# Side-chain replacements in a minibinder against an Asp23/Gls24 family protein

The target was an Asp23/Gls24 family envelope stress response protein from Paenibacillaceae.

Target sequence: MNKGGGRPMHIQNPLGKIDISKRIVSKIILDSVQVTVGTLIASKRNSGRRVSWFGSRPDPVDLQDSPQGLDIHVSVLIRHRLNMPEVCRRLQANIREKVEAFTGLPVGRVNVTIEGVFA

Starting binder sequence: SSDIIRRRELLEGIEVELEIPSDEILNEEELEELAKRFLKDIRAKGVKSVSEKDALRIVRDFWEGPKEAQQ

Predicted structure:
Amino acid sequence: MNKGGGRPMHIQNPLGKIDISKRIVSKIILDSVQVTVGTLIASKRNSGRRVSWFGSRPDPVDLQDSPQGLDIHVSVLIRHRLNMPEVCRRLQANIREKVEAFTGLPVGRVNVTIEGVFA
Amino acid sequence: SSDIIRRRELLEGIEVELEIPSDEILNEEELEELAKRFLKDIRAKGVKSVSEKDALRIVRDFWEGPKEAQQ
């Protein structure tokens, strides 16, 4: 149990807690990025590897509830010389598959923002 | 549901972006239309040095990938 009050989405029922699921979902998404060839999460740690004037994002993973389920937004870097839409489609599929399999939560949209490239 | 792929980029120091639905296949006419919209948007933001030919090349390169990157 986390101290300091983060509240992930609730997986257990009767009382509708939301907070643990969001942290768990974020970790699943980060793992999905790690195993998808050609992707890096666009965190502050990785942002020095690209030309960027957008700055690093404070949190490259954003989760929002929607009528169709959990909407997932993730910011990544893509390796030089790859087909970016093809890599992103693979990442989107991996995220959807893992989140649904591990949590049982319905997933709405999985949106990917390419913040730059890396070598 | 339609997943989105967004590309953020700096052109002439100006933040610009291009969005596509991830599951659509765009034909040549649709790519040209996307390029015209992209050009209009970036010029409204102050990008000055990108021609119509350049805009189409940028969009096509994003959609198809670099020619040099053969898998």
């Amino acid at each position: 149990m986390n101290k300091g009050g983060g509240r992930p989405m609730h997986i257990q029922n009767p009382l509708g807690k939301i907070d643990i699921s969001k942290r768990i979902v974020s970790k699943i998404i980060l793992d999905s990025v790690q195993v998808t060839v050609g992707t890096l999460i666009a965190s502050k740690r990785n942002s020095g590897r690209r030309v960027s004037w957008f700055g690093s994002r404070p949190d490259p993973v954003d989760l929002q509830d929607s009528p169709q389920g959990l909407d997932i937004h993730v910011s990544v870097l893509i390796r030089h010389r790859l087909n970016m839409p093809e890599v992103c489609r693979r990442l989107q599929a991996n995220i959807r598959e893992k989140v649904e399999a591990f949590t049982g939560l319905p997933v709405g949209r999985v949106n990917v923002t390419i913040e730059g490239v890396f070598a | 549901s339609s997943d989105i792929i967004r590309r953020r980029e700096l052109l002439e120091g100006i933040e610009v972006e291009l969005e596509i639905p991830s599951d659509e296949i765009l034909n040549e006419e649709e790519l040209e239309e996307l390029a015209k919209r992209f050009l209009k948007d970036i010029r409204a933001k102050g990008v000055k040095s990108v021609s119509e030919k350049d805009a189409l090349r940028i969009v096509r390169d994003f959609w198809e990938g670099p020619k040099e990157a053969q898998q």

All structures and effects on binding were computed, not measured, and are best read as plausible estimates.

1. The starting binder was the first template, meaning the best design so far. In p.Arg6Leu + p.Phe62Ser + p.Pro66Lys, the original Arg6 had hydrogen-bonded to target Thr113, Phe62 had packed against target Met84 and Ile114, and Pro66 against target Arg81. The variant was predicted to bind worse and was dropped. Leu6 kept the backbone pairing with target Val112 and Ile114 but lost the bond to Thr113, while Ser62 and Lys66 made no stable contact. Any of these losses could have contributed.

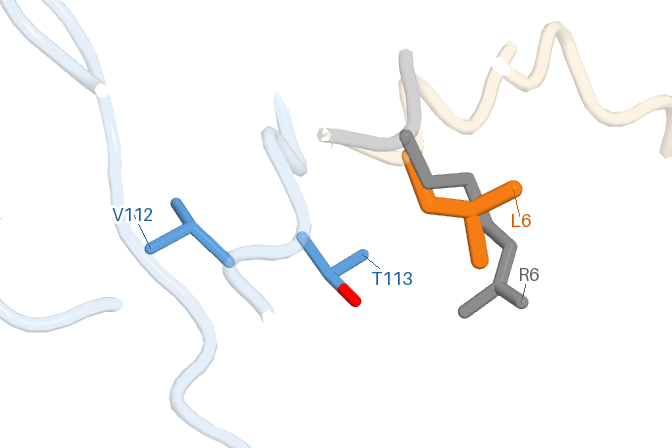
p.Arg6Leu beside target Val112 and Thr113, with the old side chain in gray, the new one in orange and target residues in blue. The close-ups each come from a single predicted structure, whose polar contacts are dashed; some don't hold up in repeat predictions, and the text doesn't count them.

2. Before p.Ser1His + p.Glu64Gln + p.Glu68Asp, Ser1 had no stable contact, Glu64 hydrogen-bonded through its backbone to target Asn83, and Glu68 grazed target Arg81. The combination was predicted to be roughly affinity-neutral, and the template stood. His1 brushed target Gln68 and Arg109, Gln64 only skimmed Asn83, and Asp68 lost contact. These positions appeared peripheral.

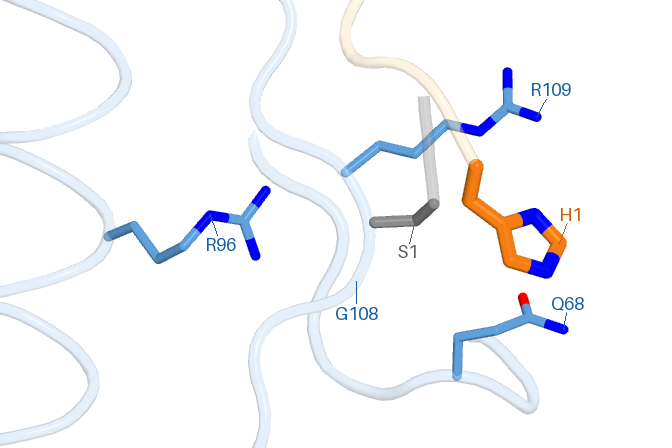
p.Ser1His with target Gln68, Arg96, Gly108 and Arg109.

3. Taken alone, p.Glu68Asp shortened the acidic side chain that had grazed target Arg81. It tended to leave modelled binding unchanged and was not adopted. Asp68 had no stable partner, suggesting that the original contact was worth little.

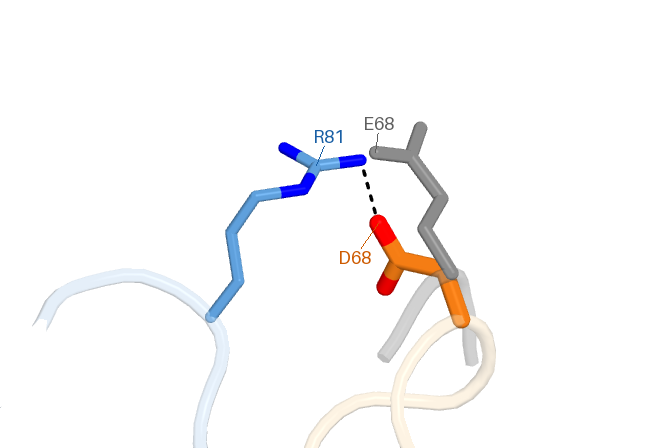
p.Glu68Asp with target Arg81.

4. The replacement p.Asp3Met removed an aspartate that formed a salt bridge with target Arg96 and both hydrogen-bonded to the backbone of target Val110 and rested against it. Predicted binding was far worse, and Asp3 was kept. Met3 lay against target Gln92 instead. Its uncharged side chain could not pair with arginine as a carboxylate does, which probably explained the loss.

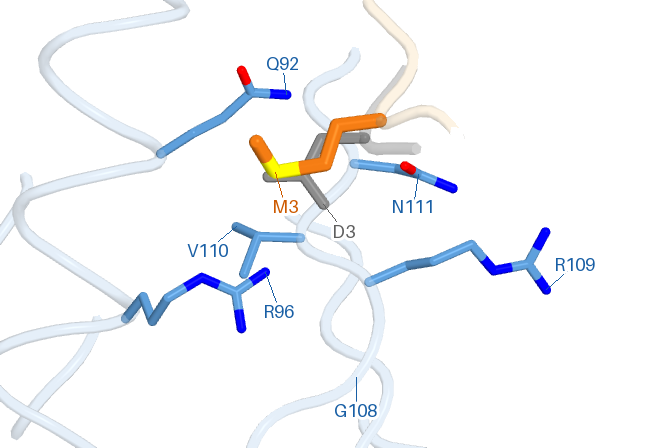
p.Asp3Met with target Gln92, Arg96 and Gly108 to Asn111.

5. In p.Glu15Asp, the original glutamate, on the binder's second strand, had rested against target Phe54. The replacement was classed as about neutral for predicted affinity and was not retained. Asp15 hydrogen-bonded to target Ser52, while binder Arg8 lost its contact with Phe54. The changes may have offset each other, or each mattered little.

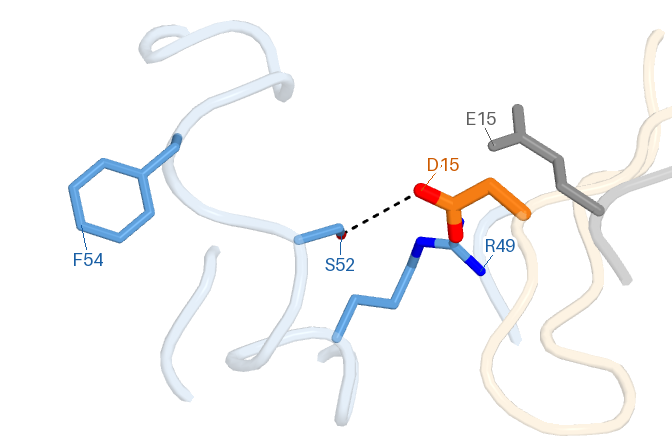
p.Glu15Asp with target Arg49, Ser52 and Phe54.

6. The replacement p.Arg8Val altered the binder's first strand. Arg8 had formed a salt bridge with target Glu115, paired its backbone with target Ile114 and packed against target Phe54 and Thr113, despite lying near the like-charged target Arg57. The change greatly worsened modelled binding and was rejected. The variant could not be placed reliably on the target. Valine suits strands, so the missing charge and reach were the likelier cause.

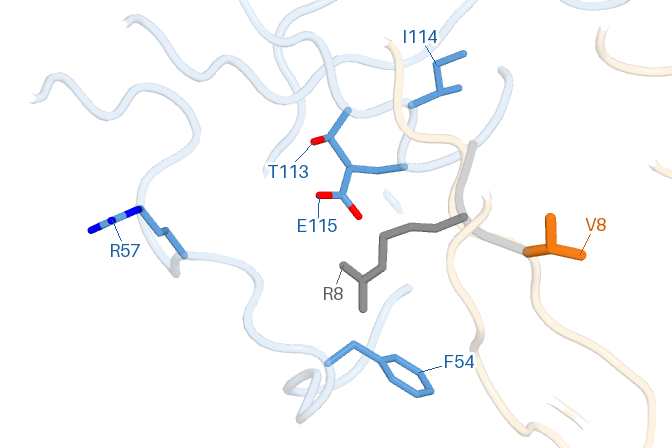
p.Arg8Val with target Phe54, Arg57, Thr113, Ile114 and Glu115.

7. Before p.Ile5Met + p.Arg7Ala + p.Glu9Asn, Ile5 had packed against target Pro85 and Cys88, Arg7 against target Met84 and Ile114, and Glu9 had just reached target Phe54. The variant was predicted to bind far worse and was discarded. No dependable binding arrangement emerged. Disturbed nonpolar packing at positions 5 and 7 was a plausible cause, although no replacement was tested separately.

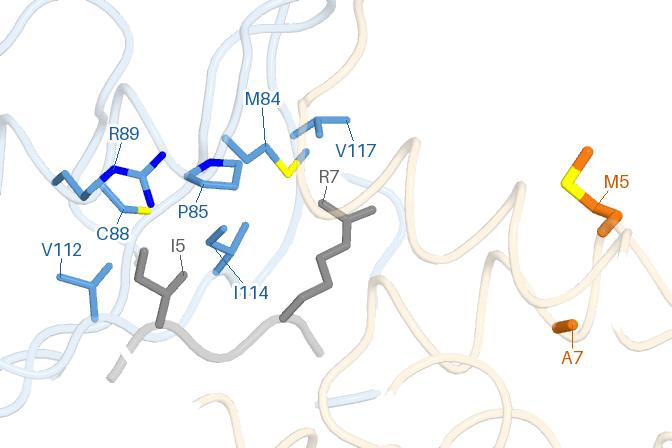
p.Ile5Met and p.Arg7Ala, superposed on the template's pose, with target Met84, Pro85, Cys88, Arg89, Val112, Ile114 and Val117.

8. In p.Asp3Trp, a large aromatic residue replaced the aspartate that engaged target Arg96 and Val110. The replacement was predicted to be strongly affinity-reducing and was not kept. The binder's position became uncertain. As with methionine, the negative charge was gone, and the ring's bulk may have added to the difficulty.

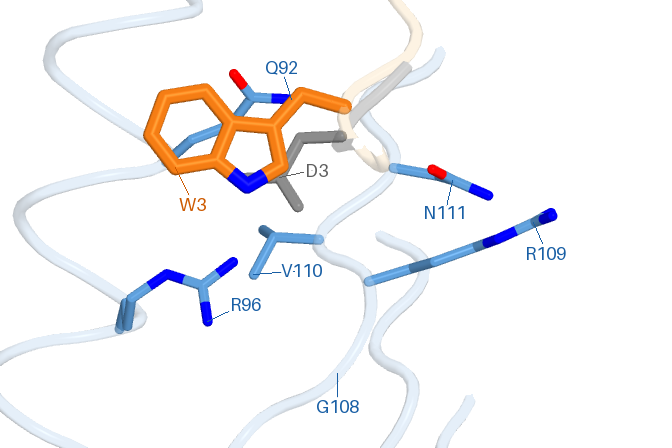
p.Asp3Trp with target Gln92, Arg96 and Gly108 to Asn111.

9. Before p.Glu9Leu + p.Trp63Phe + p.Lys67Glu, Glu9 had grazed target Phe54, Trp63 had loosely approached target Asn83, Pro85 and Arg89, and Lys67 had no stable contact. The combination improved modelled binding and became the template. Phe63 packed against Pro85 and hydrogen-bonded through its backbone to Asn83, whereas Leu9 and Glu67 held no stable contact. The smaller ring may have seated the binder's second helix better, but the gain could not be assigned to one replacement.

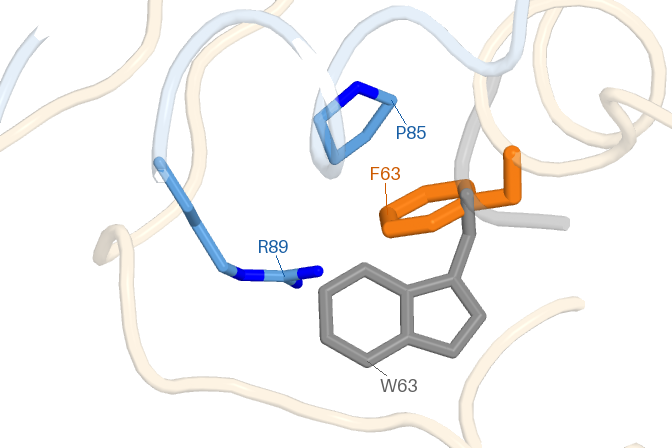
p.Trp63Phe with target Pro85 and Arg89.

10. In p.Asp3Phe + p.Ile5Thr + p.Glu15Ile, the original Asp3 had engaged target Arg96 and Val110, Ile5 had packed against target Pro85 and Cys88, and Glu15 now only brushed target Arg50. Predicted binding was far worse, so the template stayed. The variant had no reliable placement. Given the earlier results, losing Asp3 might have sufficed, although the other replacements could have contributed.

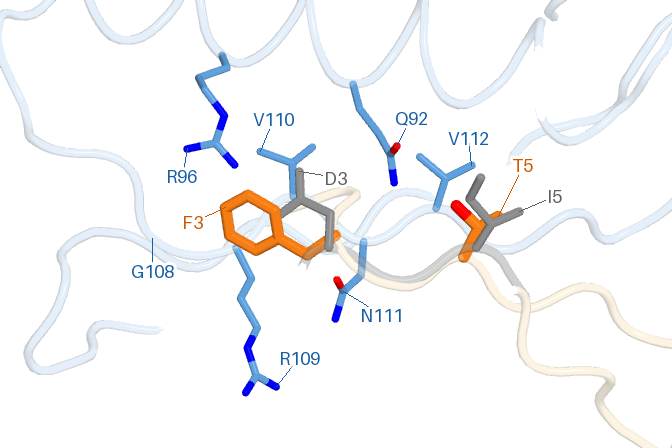
p.Asp3Phe and p.Ile5Thr, superposed on the template's pose, with target Gln92, Arg96 and Gly108 to Val112.

11. Before p.Ile4Leu + p.Arg7His + p.Glu64Val, Ile4 had made backbone hydrogen bonds to target Gln92, Asn111 and Val112, Arg7 had packed against target Met84 and Ile114, and Glu64 had skimmed target Leu82. The set was predicted to be affinity-reducing and was dropped. Leu4 preserved its contacts and the Val64 backbone bonded to target Asn83, but His7 no longer reached Ile114. The binder shifted, and its Ile20 and Phe63 left target Pro85. This looser packing may have accounted for the decline.

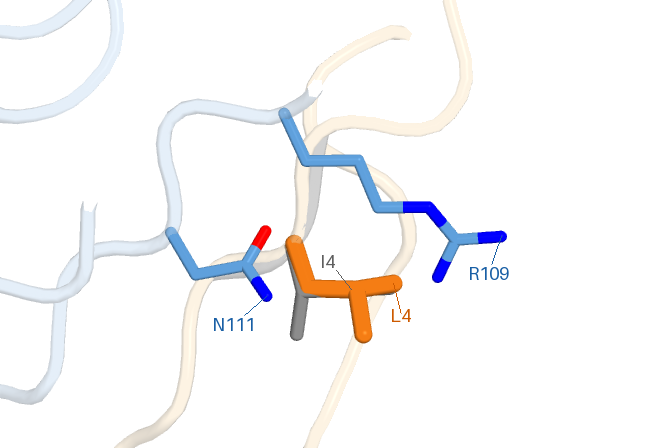
p.Ile4Leu with target Arg109 and Asn111.

12. The replacement p.Ser22Phe changed a loop serine that hydrogen-bonded to target Gln92 and, through its backbone, to target Arg89. It improved modelled binding and was carried into the template. Phe22 gave up the Gln92 bond but kept the backbone bond and packed against Arg89. Binder Ile20 gained contact with target Met84, and the backbone of binder Glu24 switched from Arg89 to target Asn83. Aromatic rings pack well against arginine, which, with these adjustments, probably outweighed the lost contacts.

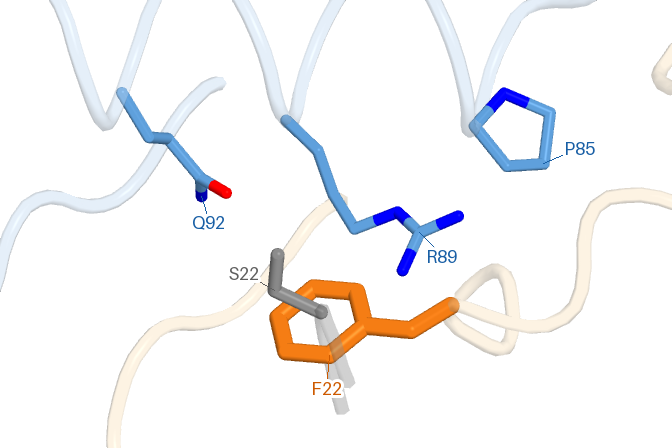
p.Ser22Phe with target Pro85, Arg89 and Gln92.

13. In p.Arg8Gln, a neutral polar residue replaced the arginine that lay along target Thr113 and formed a salt bridge with target Glu115. The variant was predicted to bind far worse, and Arg8 was kept. No trustworthy placement was obtained. Glutamine removed the like-charge pairing with target Arg57 and could still donate hydrogen bonds, so the positive charge or greater length of arginine appeared to matter more.

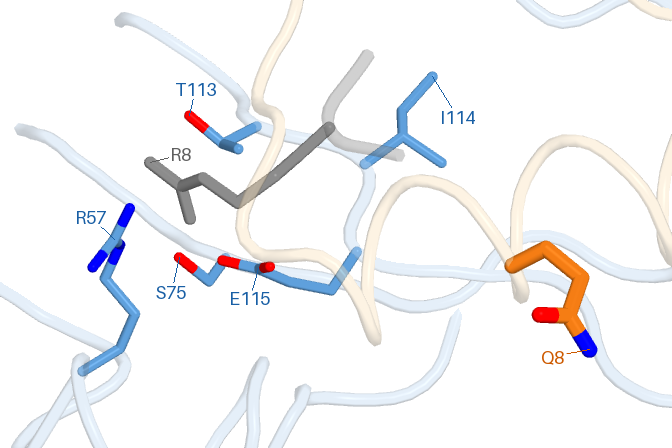
p.Arg8Gln, superposed on the template's pose, with target Arg57, Ser75, Thr113, Ile114 and Glu115.

14. Before p.Arg8Thr + p.Pro21Arg + p.Phe22Gln, Arg8 had engaged target Thr113, Ile114 and Glu115, Pro21 had grazed target Pro85, and Phe22 had rested on target Arg89. The set was predicted to be strongly affinity-reducing and was rejected. Thr8 hydrogen-bonded to the Ile114 backbone but lacked the salt bridge. Arg21 had no stable partner, while Gln22 contacted Arg89 and target Gln92. The result matched the other Arg8 variants, although removing Phe22 may also have been costly.

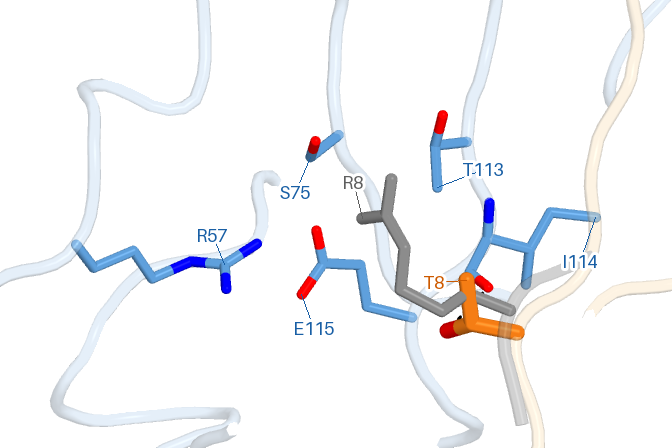
p.Arg8Thr with target Arg57, Ser75, Thr113, Ile114 and Glu115.

15. The replacement p.Asp3Asn kept the size of the aspartate facing target Arg96 and Val110 but removed its charge. It greatly worsened modelled binding and was not adopted. Asn3 preserved the Val110 contacts, but its link to Arg96 was an ordinary hydrogen bond. Binder Arg7 and Ile20 also lost contact with target Met84. This was the clearest indication that position 3 needed the negative charge itself.

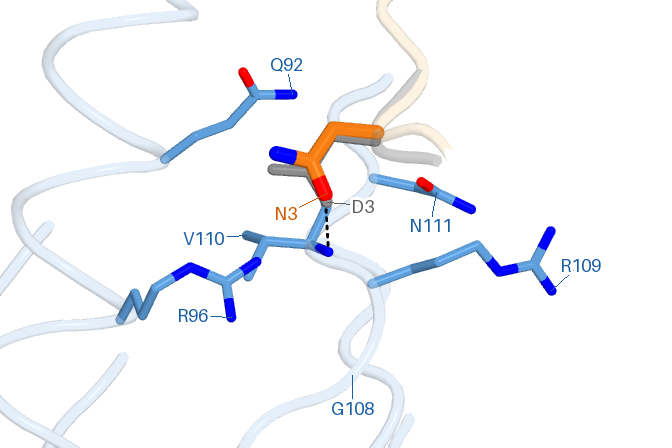
p.Asp3Asn with target Gln92, Arg96 and Gly108 to Asn111.

16. In p.Leu9Ile, the original leucine had no stable target contact. Predicted binding was about the same, and Leu9 remained. Ile9 likewise found no partner, and only small contact changes appeared elsewhere. The position seemed to accept either nonpolar isomer.

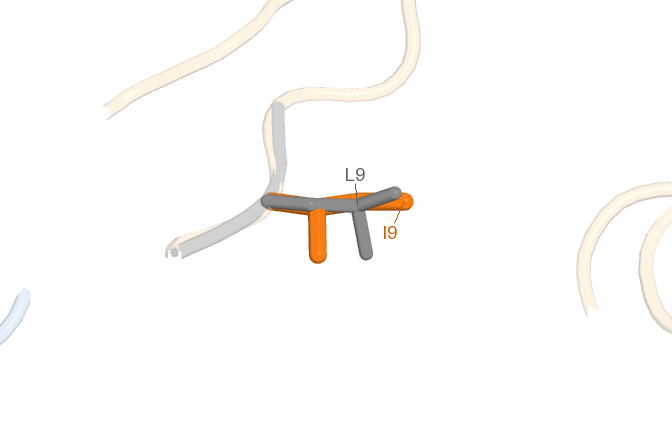
p.Leu9Ile, with no target residue close enough to be drawn.

17. Before p.Leu9Gln + p.Glu15Arg + p.Glu24Leu, Leu9 and Glu15 had no stable target contact. Glu24 formed a salt bridge with target Arg89, bonded through its backbone to target Asn83 and lay against the like-charged target Glu86. The set was predicted to be strongly affinity-reducing and was discarded. The binder could not be positioned reliably. Loss of the salt bridge was a possible cause, as were effects of the other replacements on the binder's fold.

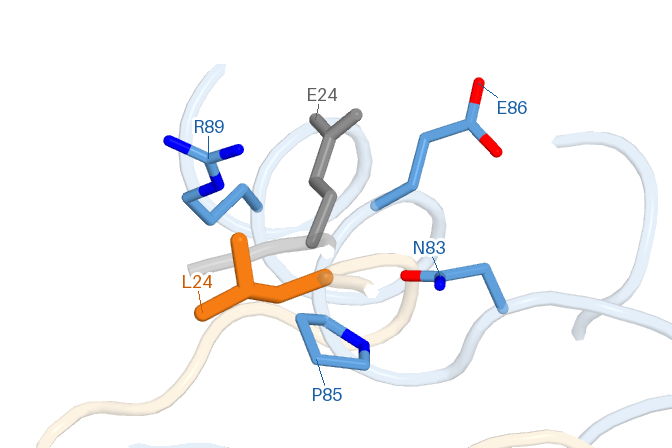
p.Glu24Leu, superposed on the template's pose, with target Asn83, Pro85, Glu86 and Arg89.

The best design came from variant 12 and carried p.Glu9Leu + p.Ser22Phe + p.Trp63Phe + p.Lys67Glu. It was predicted to bind far better than the starting binder, with a confidently modelled interface.

Final binder sequence: SSDIIRRRLLLEGIEVELEIPFDEILNEEELEELAKRFLKDIRAKGVKSVSEKDALRIVRDFFEGPEEAQQ

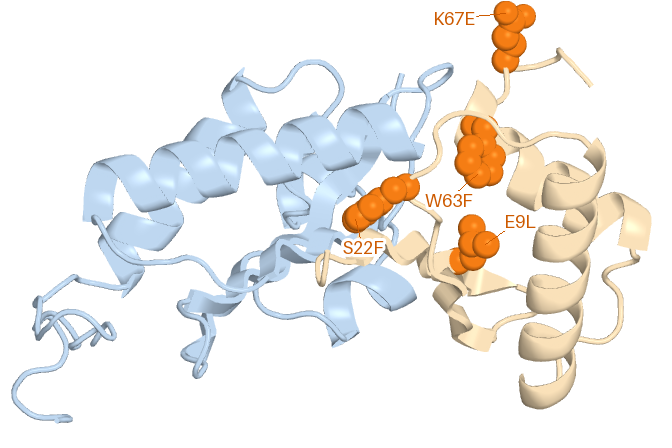
The final complex, with the target in pale blue, the binder in pale orange and side chains differing from the start as orange spheres.

The predictions favored a binder strand, residues 4 to 8, paired with the target backbone at Val112 and Ile114 and anchored by a salt bridge at each end. These joined binder Asp3 to target Arg96 and binder Arg8 to target Glu115. Every variant that neutralized either binder residue fared far worse, even with a polar substitute.

The predictions also favored covering target Met84, Pro85 and Cys88 with nonpolar groups, supplied by binder Ile5, Ile20, Phe62, Phe63 and the long side chain of Arg7, though these were never tested singly. Against target Arg89, they preferred an aromatic ring to serine at binder position 22, with acidic Glu24 probably helping. Conservative replacements at binder positions 9, 15 and 68 made little difference. The changes to avoid were loss of either anchoring charge and, less certainly, smaller or more polar side chains over the nonpolar patch.